The target is a SycN-like YopN chaperone from Hahella. Its binding site combines a helical surface with neighbouring beta strands and loops, and the binder is a 77-residue miniprotein.

Target sequence: MMQDAAVHLTITEFLQQLGFADFIWRGEPLTLAFERSGTLMIEPHEQGLLLVRLQEISEYDCADLIPKALRAVHYDQPLPLRAHTGMKGASQLAFIVALSRQQLSIAGLNEALGVLDYLHQQLNQ

Starting binder: MSGKELFLEYALENPDLVQPEILISKDGEWFSVTSDNKEDVIKQLKLVYKANKEGKSLKELVKENPELFAKFKIIFS

A model of the two together, with the target as the first chain:
Amino acid sequence: MMQDAAVHLTITEFLQQLGFADFIWRGEPLTLAFERSGTLMIEPHEQGLLLVRLQEISEYDCADLIPKALRAVHYDQPLPLRAHTGMKGASQLAFIVALSRQQLSIAGLNEALGVLDYLHQQLNQ
Amino acid sequence: MSGKELFLEYALENPDLVQPEILISKDGEWFSVTSDNKEDVIKQLKLVYKANKEGKSLKELVKENPELFAKFKIIFS
């Protein structure tokens, strides 16, 4: 559980901008489902916050998509924030941005979301 | 074979793509595979792959191999 009240207010405002107008975030892990963008997870930690974008991939597509994901987050890519990739369970490919406490502003959160959206779009080309 | 197993096998076969670090979820835990030494990255991946096949948690794996995993960048559960 994140216990920083200023962070609670910032994340609550961020969620309102995403369309969750009456939600008050109290430091709990969140999973948000979007019709076309897949799933966004918000995972609080003592050091900051993980934003995780999950997309379901078929077993047929794994051989093509896993190399693309690793390449897309590679250090030679011109990303404004460091990003990571991995698998959750058998079939959910993840992109992850970790934000420190100092990066937890509306601007930082929107930049992180933009990186995750960009990476998601790269796999769907 | 699961997507997680395919991910780990691909990473083992292509260790140059593991730089910089990656985060791998096992049983709801995110595991950072990172090192400034490629040989250590391969050792980490082999142990994670074995732990996945044996049903061993990543927390248990790290506890058993503290020096190899001392440089974790991000570990979340």
């Amino acid at each position: 559980m994140m216990q920083d009240a200023a962070v609670h207010l910032t994340i609550t405002e961020f969620l309102q901008q995403l369309g969750f107008a009456d939600f008050i975030w109290r430091g709990e892990p969140l999973t948000l489902a979007f019709e076309r963008s897949g799933t966004l997870m918000i995972e609080p930690h003592e050091q900051g916050l993980l934003l995780v974008r999950l997309q379901e991939i078929s077993e047929y597509d794994c051989a093509d998509l896993i190399p693309k994901a690793l390449r897309a987050v590679h250090y030679d890519q011109p990303l404004p924030l460091r990003a990571h990739t991995g698998m959750k369970g058998a079939s959910q490919l993840a992109f992850i941005v970790a934000l420190s406490r100092q990066q937890l502003s509306i601007a930082g959160l929107n930049e992180a979301l933009g990186v995750l959206d960009y990476l998601h779009q790269q796999l769907n080309q | 074979m699961s997507g997680k197993e395919l991910f780990l096998e691909y990473a083992l076969e292509n260790p140059d793509l593991v730089q910089p670090e990656i985060l791998i979820s096992k049983d709801g835990e995110w595991f950072s595979v990172t090192s400034d030494n490629k040989e250590d990255v391969i050792k980490q991946l082999k142990l994670v792959y074995k732990a996945n096949k044996e049903g061993k948690s990543l927390k248990e794996l790290v506890k058993e191999n503290p020096e190899l995993f001392a440089k974790f960048k991000i570990i979340f559960s």

The target's helical surface includes Ile66, Pro67, Leu70 and Arg71, while its strands contribute Met41, Val52, Ile96 and the stretch from His84 to Lys88. Every structure described here, like every gain, loss or neutral effect, is a computational estimate rather than a measurement.

## Candidate 1

Replacing Leu23 with Val in the binder's first strand is predicted to leave binding essentially unchanged. Leucine packs against target His84 and Ile96 and shares a backbone hydrogen bond with Thr85. With valine the pose shifts, and this side chain meets target Leu50 and His84. New hydrogen bonds from binder Gln19 may offset the losses. The starting design is retained.

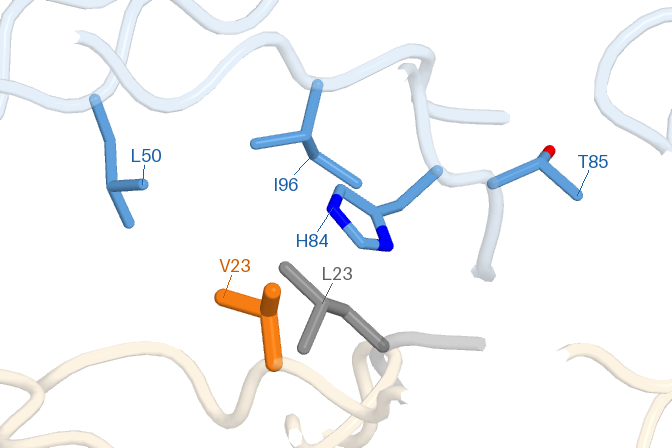
Leu23 to Val, with the old side chain gray, the new one orange, and target Leu50, His84, Thr85 and Ile96 blue. Here and below, any dashes link polar atoms that lie close in one sampled model; some don't hold up in repeat predictions, and the text doesn't count them.

## Candidate 2

Together, Lys4 to Glu and Glu21 to Leu are predicted to strengthen binding. In the first helix, Lys4 only grazes the target, whereas Glu4 rests on target Gly89 and forms a backbone hydrogen bond with it. Position 21, in the first strand, moves from target His84 to Thr85, where an uncharged side chain may be easier to bury. Neither replacement can be credited alone, and both are carried forward.

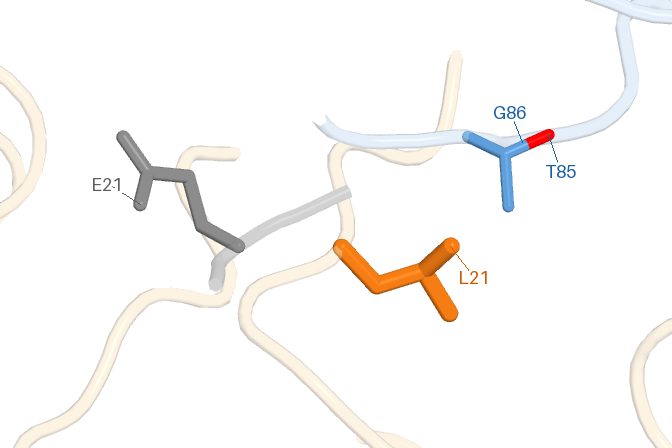
Glu21 to Leu near target Thr85 and Gly86, with the old binder laid onto the new pose.

## Candidate 3

Phe7 to Ala, Tyr10 to Phe and Asp16 to Asn are predicted to weaken binding greatly, and are discarded. No reliable pose emerges, so any explanation rests on the old contacts. Alanine lacks the ring that spans target Ile66, Leu70 and Thr85 to Met87, while Phe10 lacks the hydroxyl that presumably bonds to target Arg71.

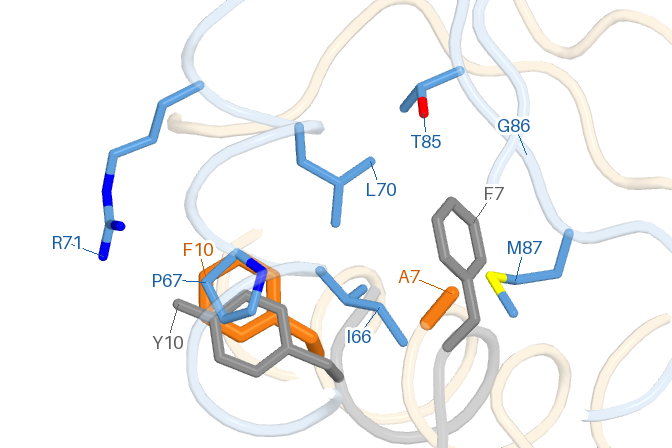
Phe7 to Ala and Tyr10 to Phe beside target Ile66, Leu70, Arg71 and Met87.

## Candidate 4

Predicted binding holds steady with two loop replacements, Pro20 to Arg and Ile75 to Met, so neither is kept. Arg20 lies against target His84, as proline does, and gains a backbone hydrogen bond to Thr85, but repulsion from nearby target Arg82 may cancel any benefit. Position 75 makes only glancing contact either way.

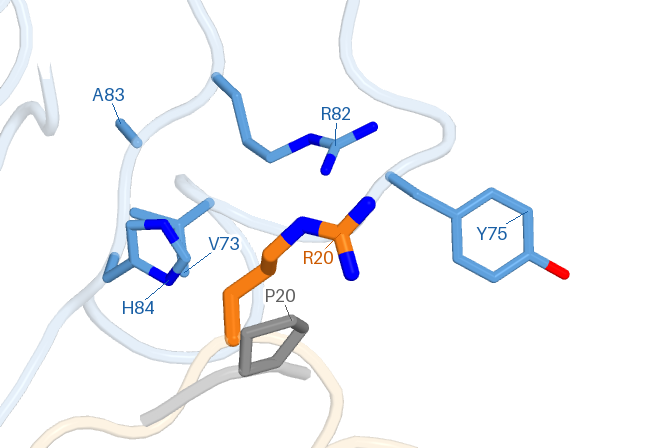
Pro20 to Arg near target Tyr75, Arg82 and His84.

## Candidate 5

The combination of Phe7 to Val, Ile75 to Leu and Phe76 to Lys is predicted to weaken binding and is dropped. Its pose is uncertain. It removes both the Phe7 ring and that of Phe76, which lies against target His45, Leu50 and their neighbours, so lost packing at either site could be responsible.

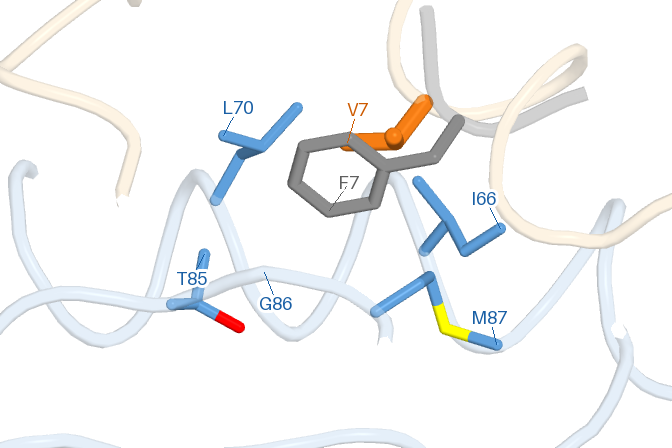
Phe7 to Val among target Ile66, Leu70 and Met87.

## Candidate 6

With Phe7 to Asn and Asp16 to Arg, binding is predicted to weaken sharply, and the pair is rejected. The binder cannot be placed with confidence. A small polar amide probably suits the nonpolar surroundings of Phe7 poorly, although changing loop residue Asp16, whose backbone bonds to target His74, may also contribute.

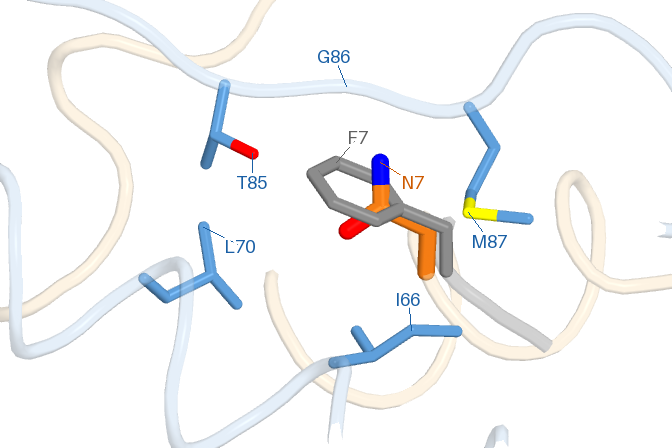
Phe7 to Asn beside target Ile66, Leu70 and Met87.

## Candidate 7

Trp30 to Phe, Ser32 to Thr and Ser35 to Ala are jointly predicted to strengthen binding, and all enter the best design so far. In the second strand, Phe30 keeps tryptophan's contact with target Met41 but exchanges Glu43 and Val52 for Lys88. Thr32 brushes target Leu50, while loop position 35 still has no lasting contact. Binder Ser25 gains a hydrogen bond to the backbone of target Gly89, perhaps because the smaller ring lets the strands settle differently.

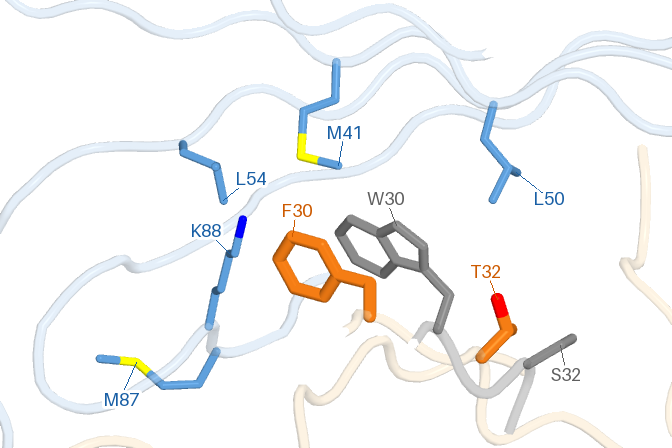
Trp30 to Phe and Ser32 to Thr near target Met41, Leu50 and Lys88, with the old binder superimposed on the new pose.

## Candidate 8

On its own, Leu23 to Gly is predicted to strengthen binding greatly, and it is adopted. Leucine's packing against target Val52 and Ile96 disappears, yet the backbone hydrogen bonds to Thr85 and Met87 persist. Binder Phe30 now reaches target Met87, binder Ile75 reaches target Met41, and binder Ser25 changes how it bonds to the Met87 backbone. Removing the side chain plausibly allows a closer fit around the paired strands, which the earlier valine may have been too bulky to permit.

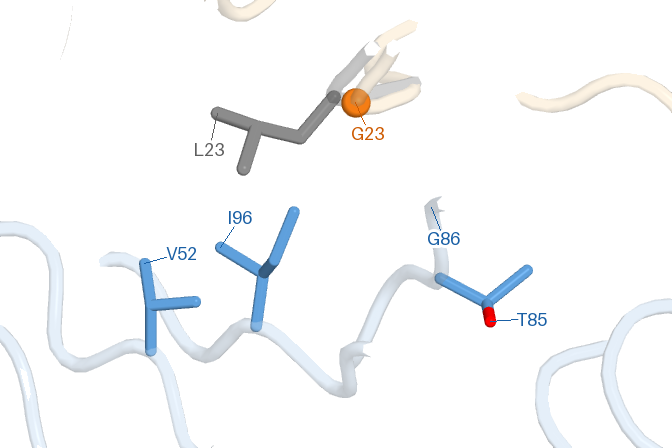
Leu23 to Gly facing target Val52, Thr85, Gly86 and Ile96.

## Candidate 9

Lys73 to Glu with Ile75 to Met makes little difference to predicted binding and is not retained. Position 73 loses target His45, and position 75 trades packing on target Met41, Glu43 and Leu50 for a light touch on His45. These contacts of the binder's terminal loop appear dispensable, though a new one between binder Phe30 and target Ala94 may compensate.

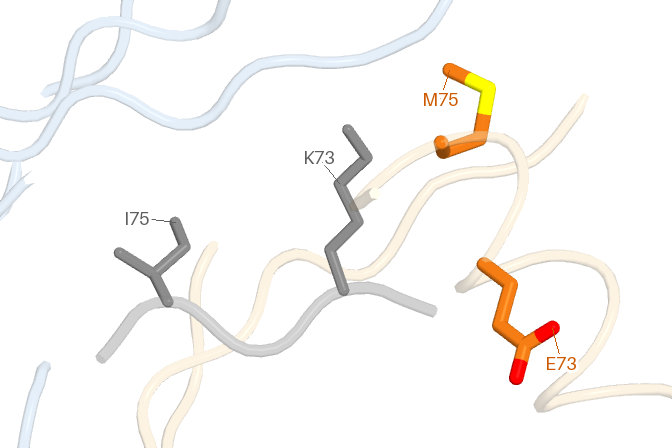
Lys73 to Glu and Ile75 to Met, with the old binder laid onto the new pose and no target residue close enough to draw.

## Candidate 10

Weaker binding is predicted for Glu4 to Asp with Leu21 to His, so both are set aside. Asp4 preserves the backbone bond to target Gly89 and adds contact with Met87. His21 stays against target His84 but loses leucine's backbone hydrogen bond there and its packing on Ile96, making this more polar residue the likelier cause.

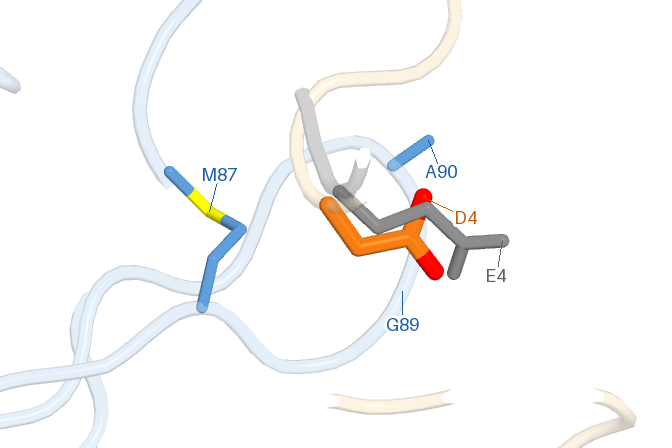
Glu4 to Asp beside target Met87, Gly89 and Ala90.

## Candidate 11

Ser77 to Trp, at the binder's C terminus, is predicted to be neutral and is not kept. Serine has no stable partner, whereas tryptophan lies across target Thr31, Met41 and Lys88. The contacts do not explain why this added packing brings no benefit.

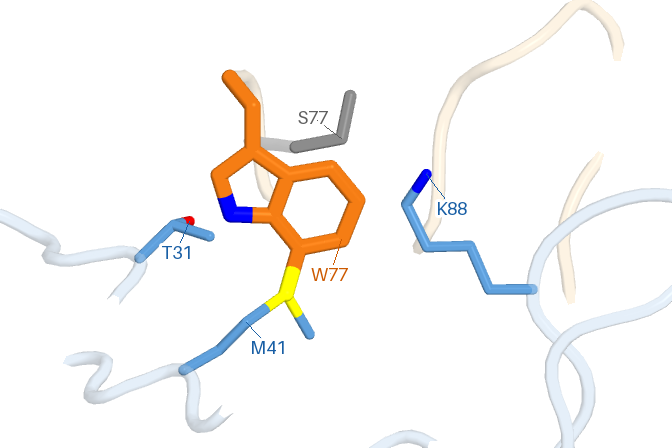
Ser77 to Trp with target Thr31, Met41 and Lys88.

## Candidate 12

Ile74 to Val leaves modelled binding about the same. Both side chains merely skim target Glu43 from the terminal loop, so one methyl group probably matters little. Isoleucine stays.

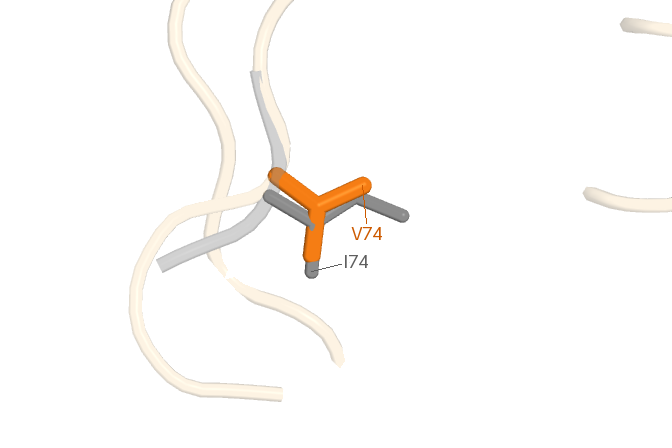
Ile74 to Val, with no target residue near enough to draw.

## Candidate 13

Combining Phe7 to Val, Ile24 to Val and Phe30 to Leu is predicted to weaken binding severely, and none is kept. Val7 still touches target Ile66 and Met87 but no longer Thr85 or Gly86. Leu30 retains target Lys88 while losing Val52 and Met87, and position 24 remains marginal. The smaller aliphatic groups seem unable to cover the surface that the two rings occupy.

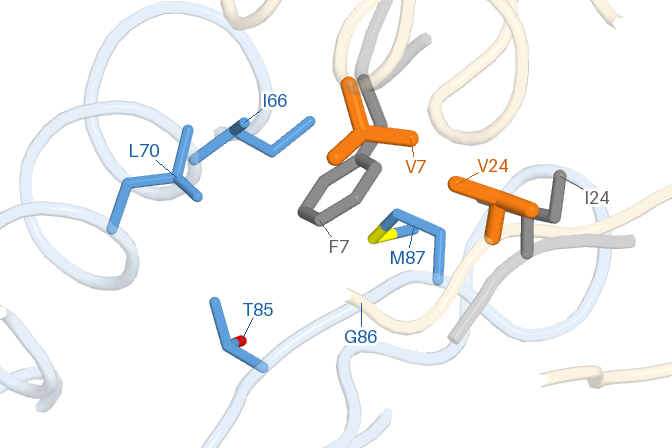
Phe7 to Val and Ile24 to Val near target Ile66, Thr85, Gly86 and Met87.

## Candidate 14

Phe76 to Pro is predicted to strengthen binding and joins the best design so far. By this stage the phenylalanine only brushes target Thr31 and Met41, whereas proline packs against target Pro29. Its ring also restricts the backbone, which may steady the terminal loop.

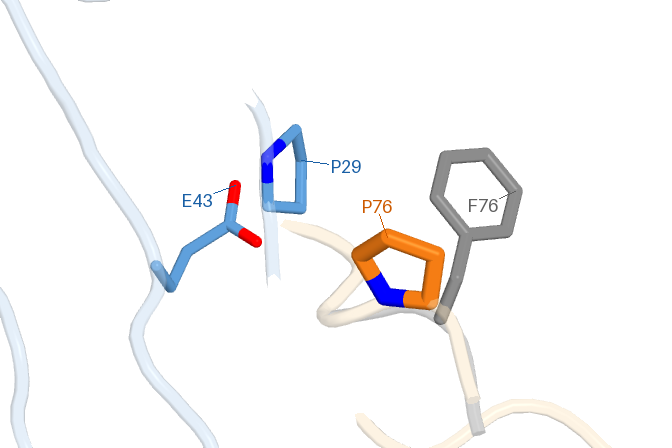
Phe76 to Pro beside target Pro29 and Glu43.

## Candidate 15

Pairing Ile22 to Val with Tyr49 to Lys is predicted to weaken binding, and the candidate is discarded. Position 22 hardly touches the target, and position 49, in the second helix, has no stable contact before or after. Binder Ser25 loses its bond to target Met87, but other contacts form, leaving the cause unclear.

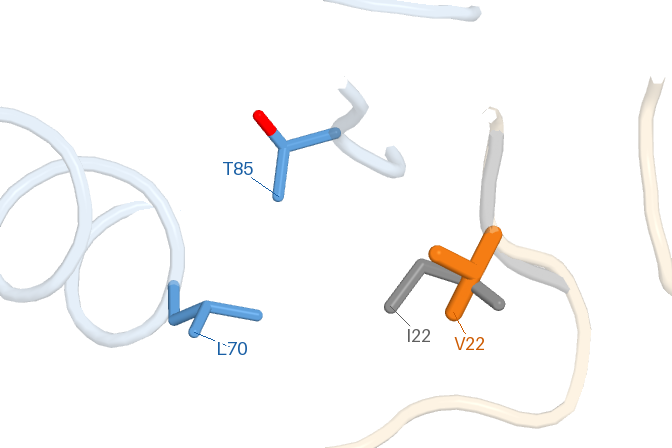
Ile22 to Val near target Leu70 and Thr85.

## Candidate 16

For Glu4 to Asn with Phe72 to Val, the prediction is weaker binding, so neither is adopted. Asn4 keeps the backbone bond to target Gly89 but loses the packing against it. Loop position 72 has no persistent target contact in either form, so any effect there is probably indirect.

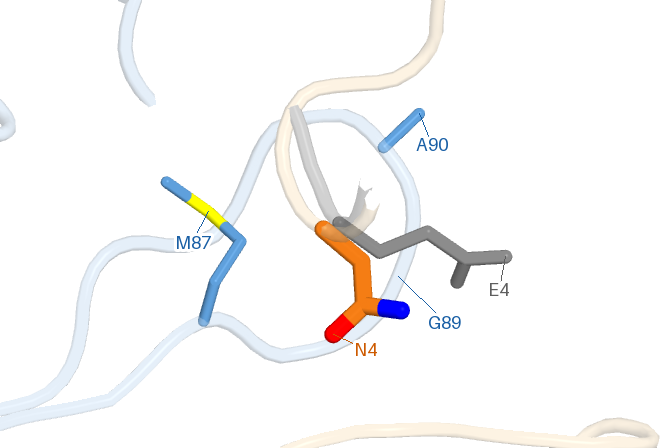
Glu4 to Asn beside target Met87, Gly89 and Ala90.

## Candidate 17

Glu4 to Asn, now with Thr34 to Ile, is also predicted to weaken binding and is dropped. Here Asn4 preserves both the bond and the packing with target Gly89, and Ile34 in the second strand newly grazes target Leu50. The contacts offer no clear explanation. Asn4 is common to both candidates but is never tested alone.

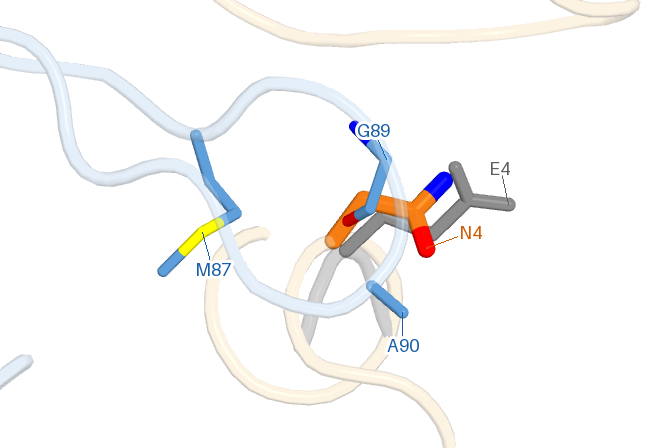
Glu4 to Asn with target Met87, Gly89 and Ala90.

## The resulting design

The best design overall is candidate 14, which is predicted to bind far more strongly than the start, through a confidently modelled interface. It carries Lys4 to Glu, Glu21 to Leu, Leu23 to Gly, Trp30 to Phe, Ser32 to Thr, Ser35 to Ala and Phe76 to Pro.

Final binder: MSGEELFLEYALENPDLVQPLIGISKDGEFFTVTADNKEDVIKQLKLVYKANKEGKSLKELVKENPELFAKFKIIPS

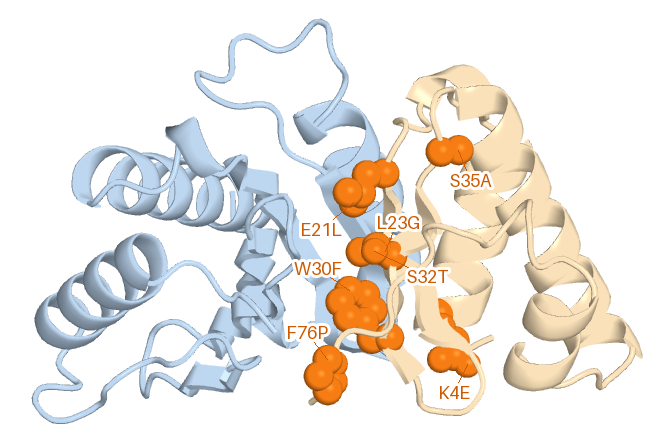
The final complex, with the target pale blue, the binder pale orange and side chains that differ from the start as orange spheres.

Against this target, the predictions favor a binder that combines aromatic packing with backbone pairing. On the binder's first helix, Phe7 and Tyr10 cover target Ile66 and Leu70, with Tyr10 also bonding to Arg71, while binder Gly3 and Glu4 hold the target loop at Ala90 and Gly89. The first strand pairs with target Thr85 and Met87, and does best with glycine at position 23, flanked by nonpolar Leu21 and hydrogen-bonding Ser25. A phenyl ring at binder position 30 and proline at 76 complete the preferred surface, although only the gains from Gly23 and Pro76 are established individually.

The predictions disfavor small or polar residues at binder position 7 and, more tentatively, shorter side chains at 4, histidine at 21 and leucine at 30, all tested only alongside other replacements. Extra bulk at the C terminus brings no computed advantage, which suggests that the fit along the target's strand and helix matters more than added contact at the periphery.